Interviewer: An aspartate in a loop, flanked by nonpolar residues, stands out at this site on a DUF86 domain-containing protein from Pseudomonadota.

The target is: MPPKGILRARAYVEHILAAAERIRLYTARLSEDEFRASSMTQDAVIRNLEVIGEACRNILRHHPDFAAAHPDIPWRSPYEMRNALAHAYFAVDLATTWQTIQTDLPAFAALVSALLPEPP

The starting minibinder, of 76 residues, is: SNLSEEERKRTKEVIEARLTFIKMFIRNNKISEEHKKEFKEYKKEAEDENVDLEDLSYKSKELLKDVYKIVEEQDQ

How do they meet?

Designer: That aspartate is the target's D72. Binder helix 3 lies along its loop, P71 to P74, while helix 1 reaches both the loop and a target helix bearing A107 and L111. All structures and outcomes here are computed, with nothing measured in a lab.

Interviewer: The first substitution in the binder is D75N. D75 sits on helix 3, near the like charge of the target's E80. What happens to binding?

Designer: It probably stays level. N75 makes no lasting contact, so the repulsion seems to cost little. The starting sequence remains the working design.

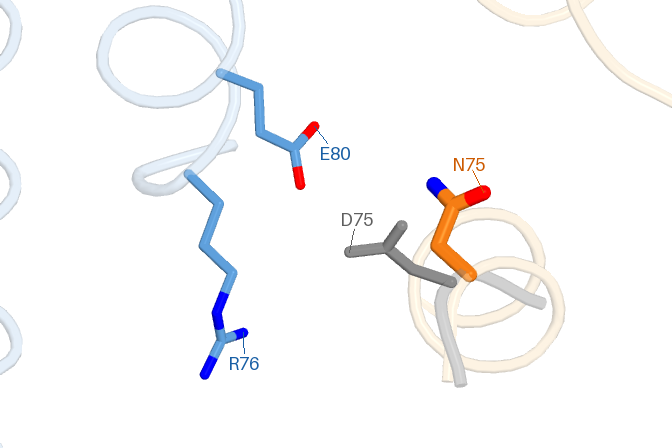
D75N near the target's R76 and E80, with the old side chain gray, the new one orange and target residues blue. Here and below, any dashes link polar atoms that lie close in one sampled model; the text goes by what most predictions agree on, which may be fewer bonds.

Interviewer: Next come L64A and Y68I, on helix 3. L64 rests on the target's D72, while Y68 lies against its P74 and hydrogen-bonds to the backbone of W75 and R76. Do they make a better binder?

Designer: Yes, by prediction, and both carry forward. A64 still touches D72, and I68 gives up the hydrogen bonds but covers the target's D72, I73 and P74. Smaller nonpolar side chains may fit the loop more closely, though this round can't divide the credit.

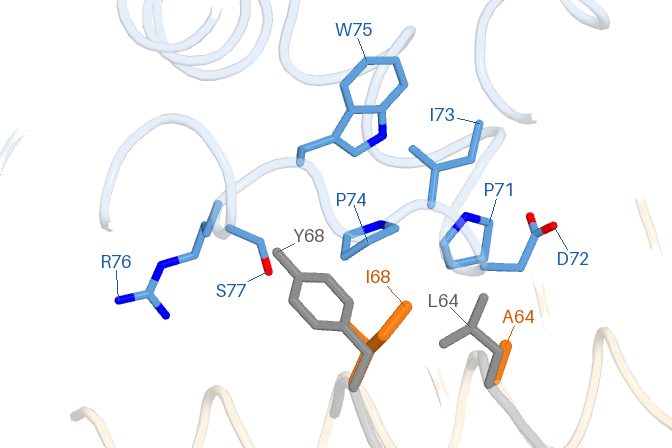
L64A and Y68I along the target's P71 to S77.

Interviewer: R18, on helix 1, forms a salt bridge with the target's D72, and the binder's D75 is still near E80. Is complex formation favored by R18E with D75S?

Designer: It is strongly disfavored in the model, which finds no reliable arrangement. I suspect R18E, which would turn attraction to D72 into repulsion, but it isn't tested alone.

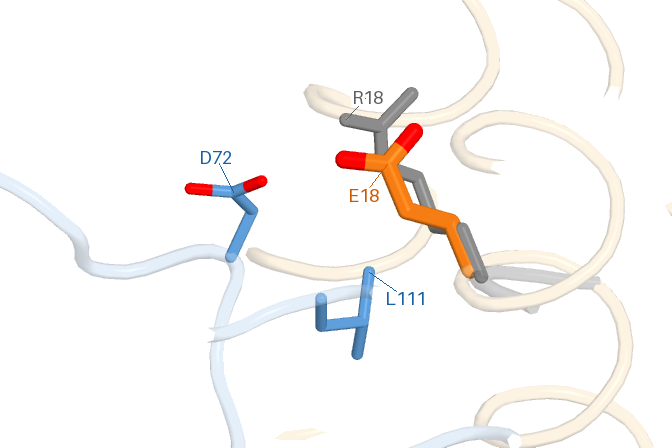
Overlay of R18E near the target's D72 and L111.

Interviewer: L53 on helix 3 makes no regular target contact, while I68 covers the target's D72 to P74. What do L53A and I68N do to binding?

Designer: It probably deteriorates sharply, and the binder can't be placed with confidence. Polar asparagine may suit that largely nonpolar patch poorly, or losing L53 may loosen the binder's own fold.

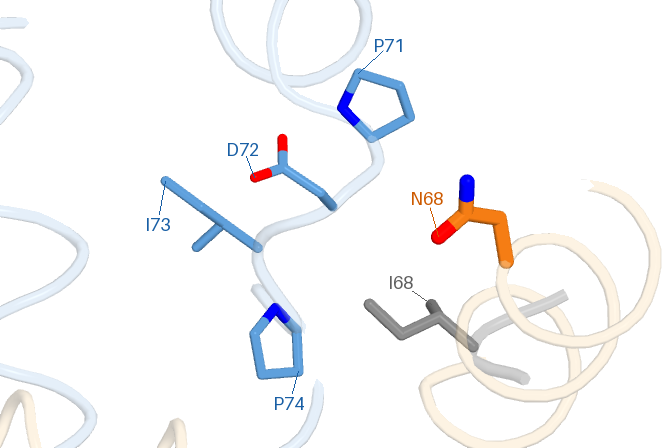
Overlay of I68N beside the target's P71 to P74.

Interviewer: K65, also on helix 3, leans on the target's P71 and D72. Is the binder better with K65A?

Designer: Yes, it's predicted to be, and A65 joins the working design. It touches only P71. Lysine near an aspartate sounds attractive, but this one formed no salt bridge, and a compact, helix-friendly alanine may sit more easily against the proline.

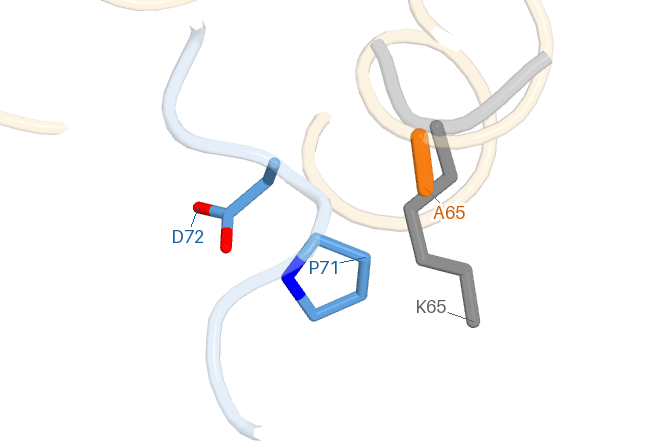
K65A beside the target's P71 and D72.

Interviewer: F25 on helix 1 lies against the target's P74. Does F25W favor or disfavor the complex?

Designer: It heavily disfavors it, the model says. W25 still touches P74, so the contacts don't explain the loss. The larger ring may be awkward to accommodate.

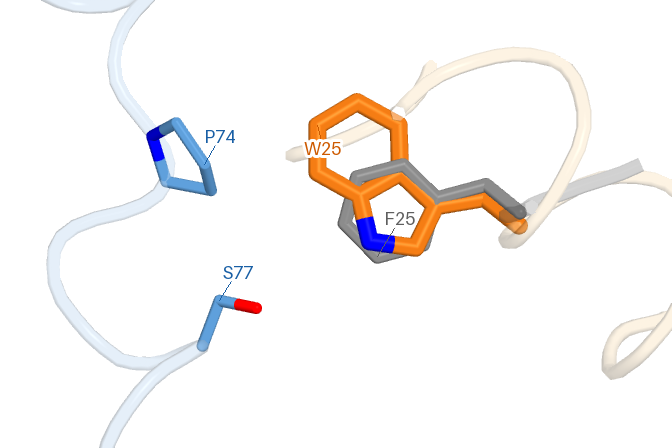
F25W near the target's P74 and S77.

Interviewer: On the same helix, K12 has no steady partner on the target, and T20 meets its A107. What happens with K12L and T20V?

Designer: Binding probably improves, and both are kept. L12 stays out of contact, and V20 still meets A107. Trading threonine's hydroxyl for a methyl plausibly suits that nonpolar neighbor, though L12 could contribute indirectly.

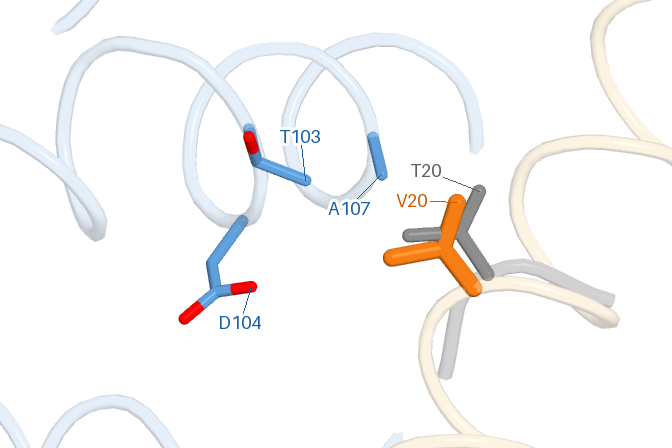
T20V near the target's T103, D104 and A107.

Interviewer: A64 touches the target's D72 from helix 3. Does A64G make a better binder?

Designer: No, a far worse one by prediction, with no dependable placement. Glycine removes the last side-chain carbon and makes a helix more flexible. Since both leucine and alanine allow a modelled complex, either effect could matter.

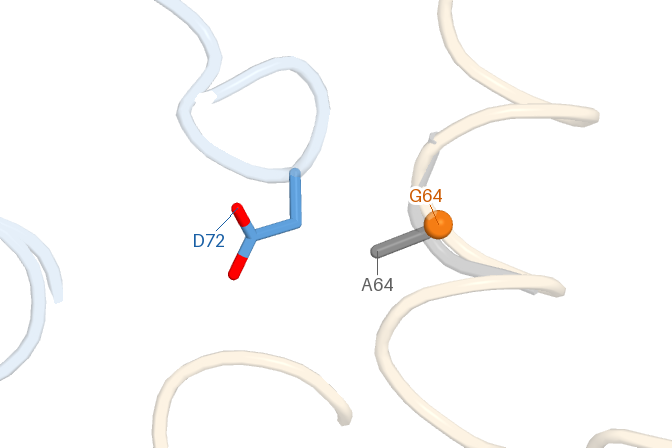
Overlay of A64G beside the target's D72.

Interviewer: I68Y puts the original tyrosine in place of the isoleucine on the target's D72, I73 and P74. Is complex formation favored?

Designer: It's computed to be strongly disfavored, and no convincing complex emerges. This isolates isoleucine's advantage in the working design. Tyrosine was accommodated at the start, so its fit probably depends on neighbors such as binder positions 64 and 65, which have since shrunk.

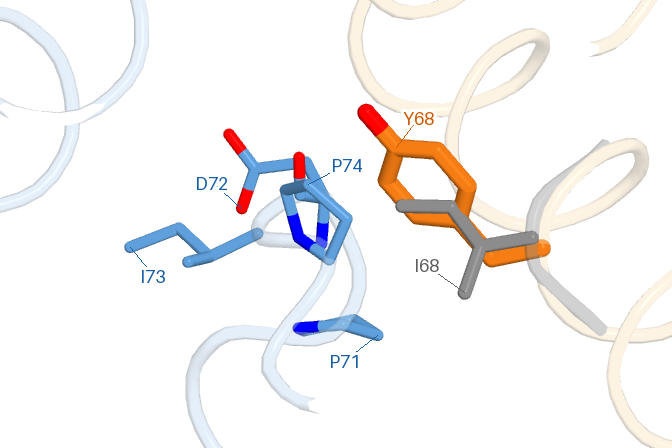
Overlay of I68Y beside the target's P71 to P74.

Interviewer: A17 on helix 1 nestles against the target's A107 and L111. How does binding respond to A17D?

Designer: It probably falls a long way. The binder docks differently, with D17 near the like charge of the target's E50. The original nonpolar spot likely can't accept a buried charge.

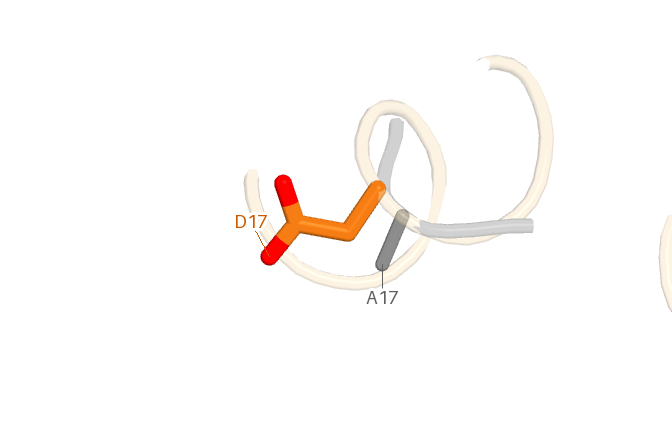
Overlay of A17D, with no target residue close enough to draw.

Interviewer: V14 on helix 1 only grazes the target's A110, L111 and A114, and S57 on helix 3 has no stable contact. Do V14L and S57G make a better binder?

Designer: Yes, the prediction says so, and both enter the working design. L14 settles against L111 and A114, and the binder's V20 now also reaches the target's T103. G57 makes no contact, so leucine's longer reach is the likelier cause, though it isn't isolated.

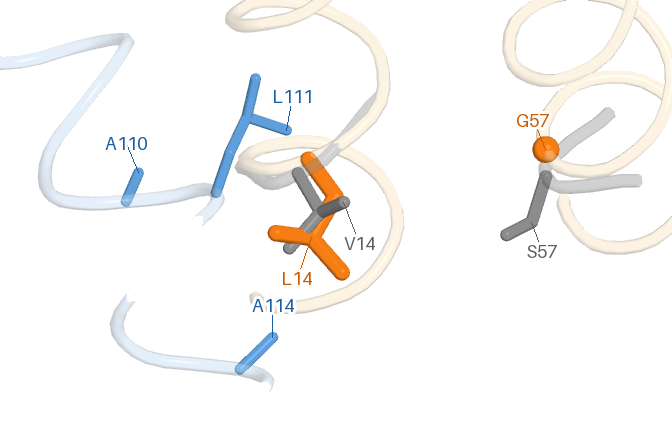
V14L and S57G, with the target's A110, L111 and A114.

Interviewer: E13 on helix 1 rests on the target's A110, and the binder's D75 remains near E80. Do E13F and D75H favor the complex?

Designer: They greatly disfavor it in the model, leaving the binder's position uncertain. A rigid ring might crowd A110, but histidine could share the blame.

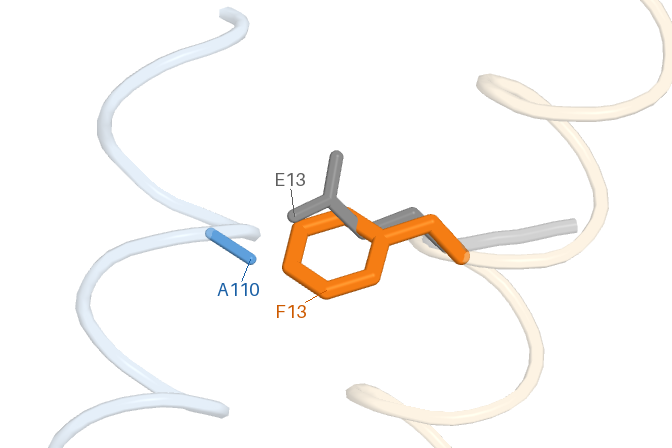
E13F beside the target's A110.

Interviewer: Neither E41 on helix 2 nor I70 on helix 3 keeps contact with the target. What happens to binding with E41K and I70L?

Designer: It probably stays level. The new residues don't engage the target either, which may explain why even a charge reversal is tolerated. Neither is kept.

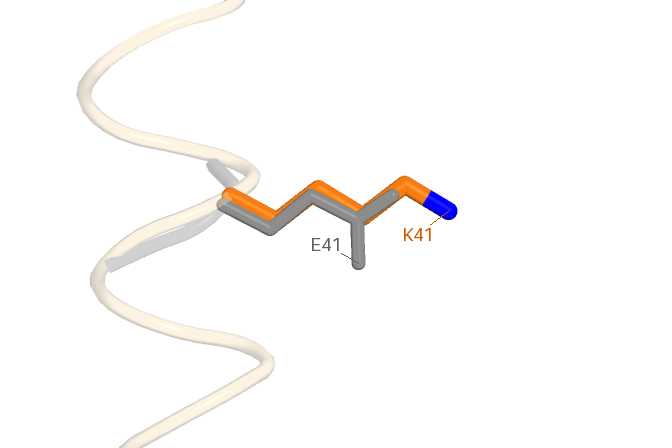
E41K, with no target residue close enough to draw.

Interviewer: F21 on helix 1 spans the target's P74, D104, A107, F108 and L111. Is the binder better with F21V, plus D75Q at the position near the target's E80?

Designer: No, it's predicted to be about the same, so the working design stands. V21 keeps only P74, Q75 has no steady partner, and the binder's E13 leaves A110. However, its M24 now touches the target's D104, and its R27 forms a salt bridge there. Those gains may offset the lost ring.

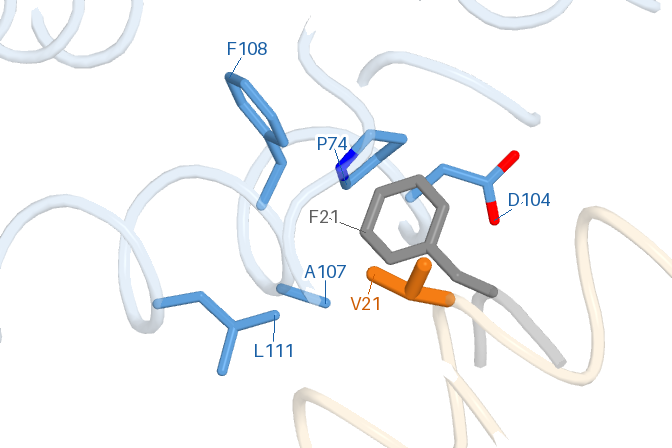
F21V among the target's P74, D104, A107, F108 and L111.

Interviewer: V20 contacts the target's T103 and A107, and I68 its D72 to P74. Is the complex favored by V20I with I68Y?

Designer: It's predicted to be strongly disfavored, with no trustworthy arrangement. I68Y alone had that effect earlier, so this says little about V20I.

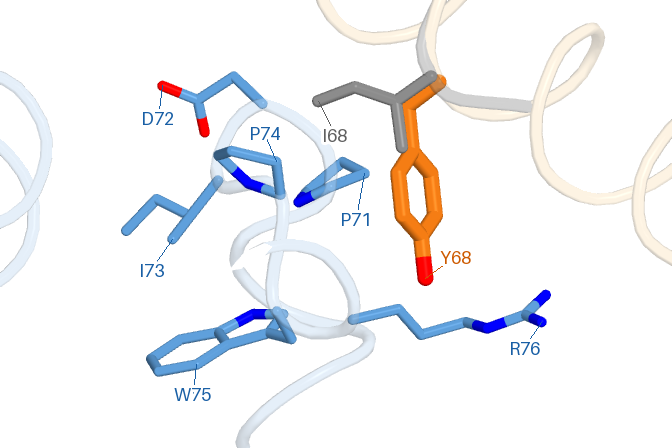
Overlay of I68Y along the target's P71 to R76.

Interviewer: F25 still rests on the target's P74. What does F25W do now that the working design has changed?

Designer: Binding probably deteriorates, plainly but less severely than before. W25 again keeps the P74 contact. Two losses in different backgrounds suggest that phenylalanine is the better size.

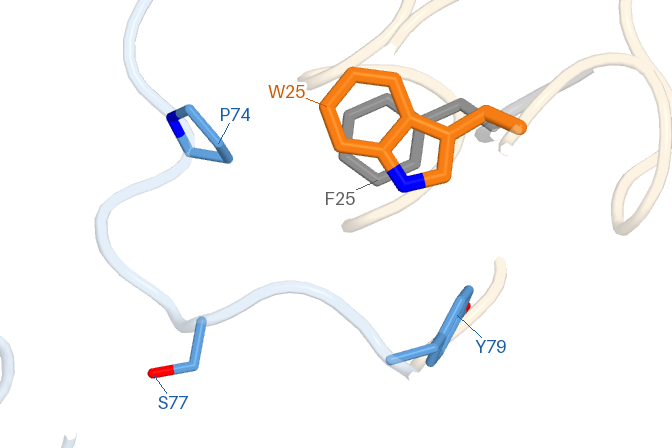
F25W near the target's P74, S77 and Y79.

Interviewer: L14 sits against the target's L111 and A114, and K61 on helix 3 against its D72. Do L14V and K61Y make a better binder?

Designer: No, a much worse one by prediction, which the model can't position reliably. Earlier designs docked with V14, so I suspect the bulky, uncharged tyrosine beside D72, though shortening L14 may add to the loss.

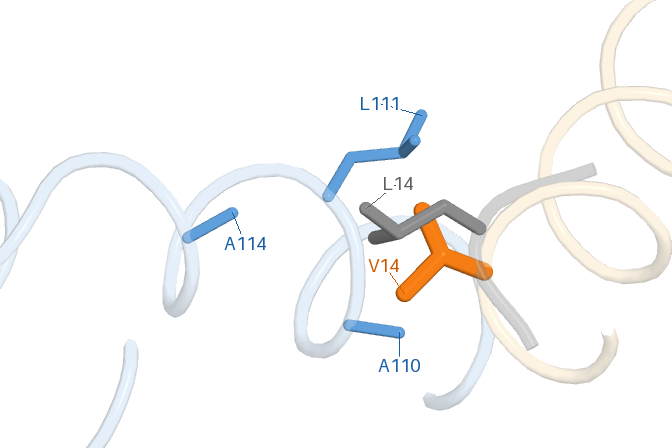
Overlay of L14V near the target's A110, L111 and A114.

Interviewer: Which design comes out best overall?

Designer: The one carrying K12L, V14L, T20V, S57G, L64A, K65A and Y68I. It is predicted to bind far better than the start, with a confidently modelled interface.

Its sequence is: SNLSEEERKRTLELIEARLVFIKMFIRNNKISEEHKKEFKEYKKEAEDENVDLEDLGYKSKELAADVIKIVEEQDQ

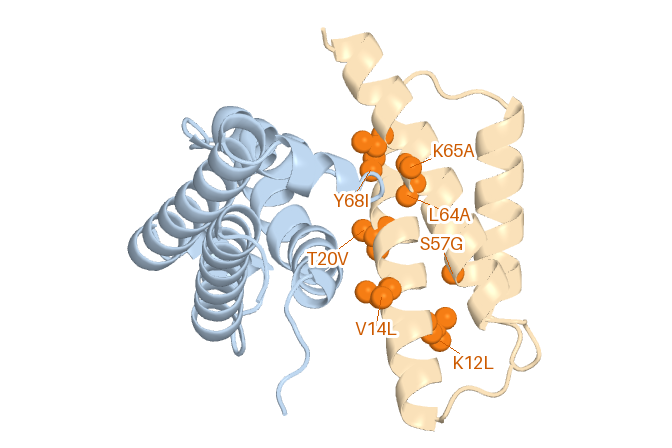
The final complex, with the target pale blue, the binder pale orange and side chains that differ from the start as orange spheres.

Interviewer: So what does this target want from a binder?

Designer: The predictions favor close nonpolar packing on two patches. Against the target helix from T103 to A114, they favor a small binder residue at 17, with leucine at 14 and valine at 20, though those two each arrived with another substitution. F21 links that helix to the loop, but other contacts may substitute for it.

Against the target's P71 to P74 loop, they favor isoleucine at binder position 68, alanine at 64 and 65, and phenylalanine at 25. R18 and K61 seem worth keeping beside the target's D72, while the binder's D75 can become neutral with little predicted effect.

They argue against aspartate at binder position 17, tryptophan at 25, glycine at 64 and, in this setting, tyrosine at 68. Glutamate at 18, asparagine at 68 and aromatic rings at 13 or 61 also look risky, but that evidence comes only from paired substitutions.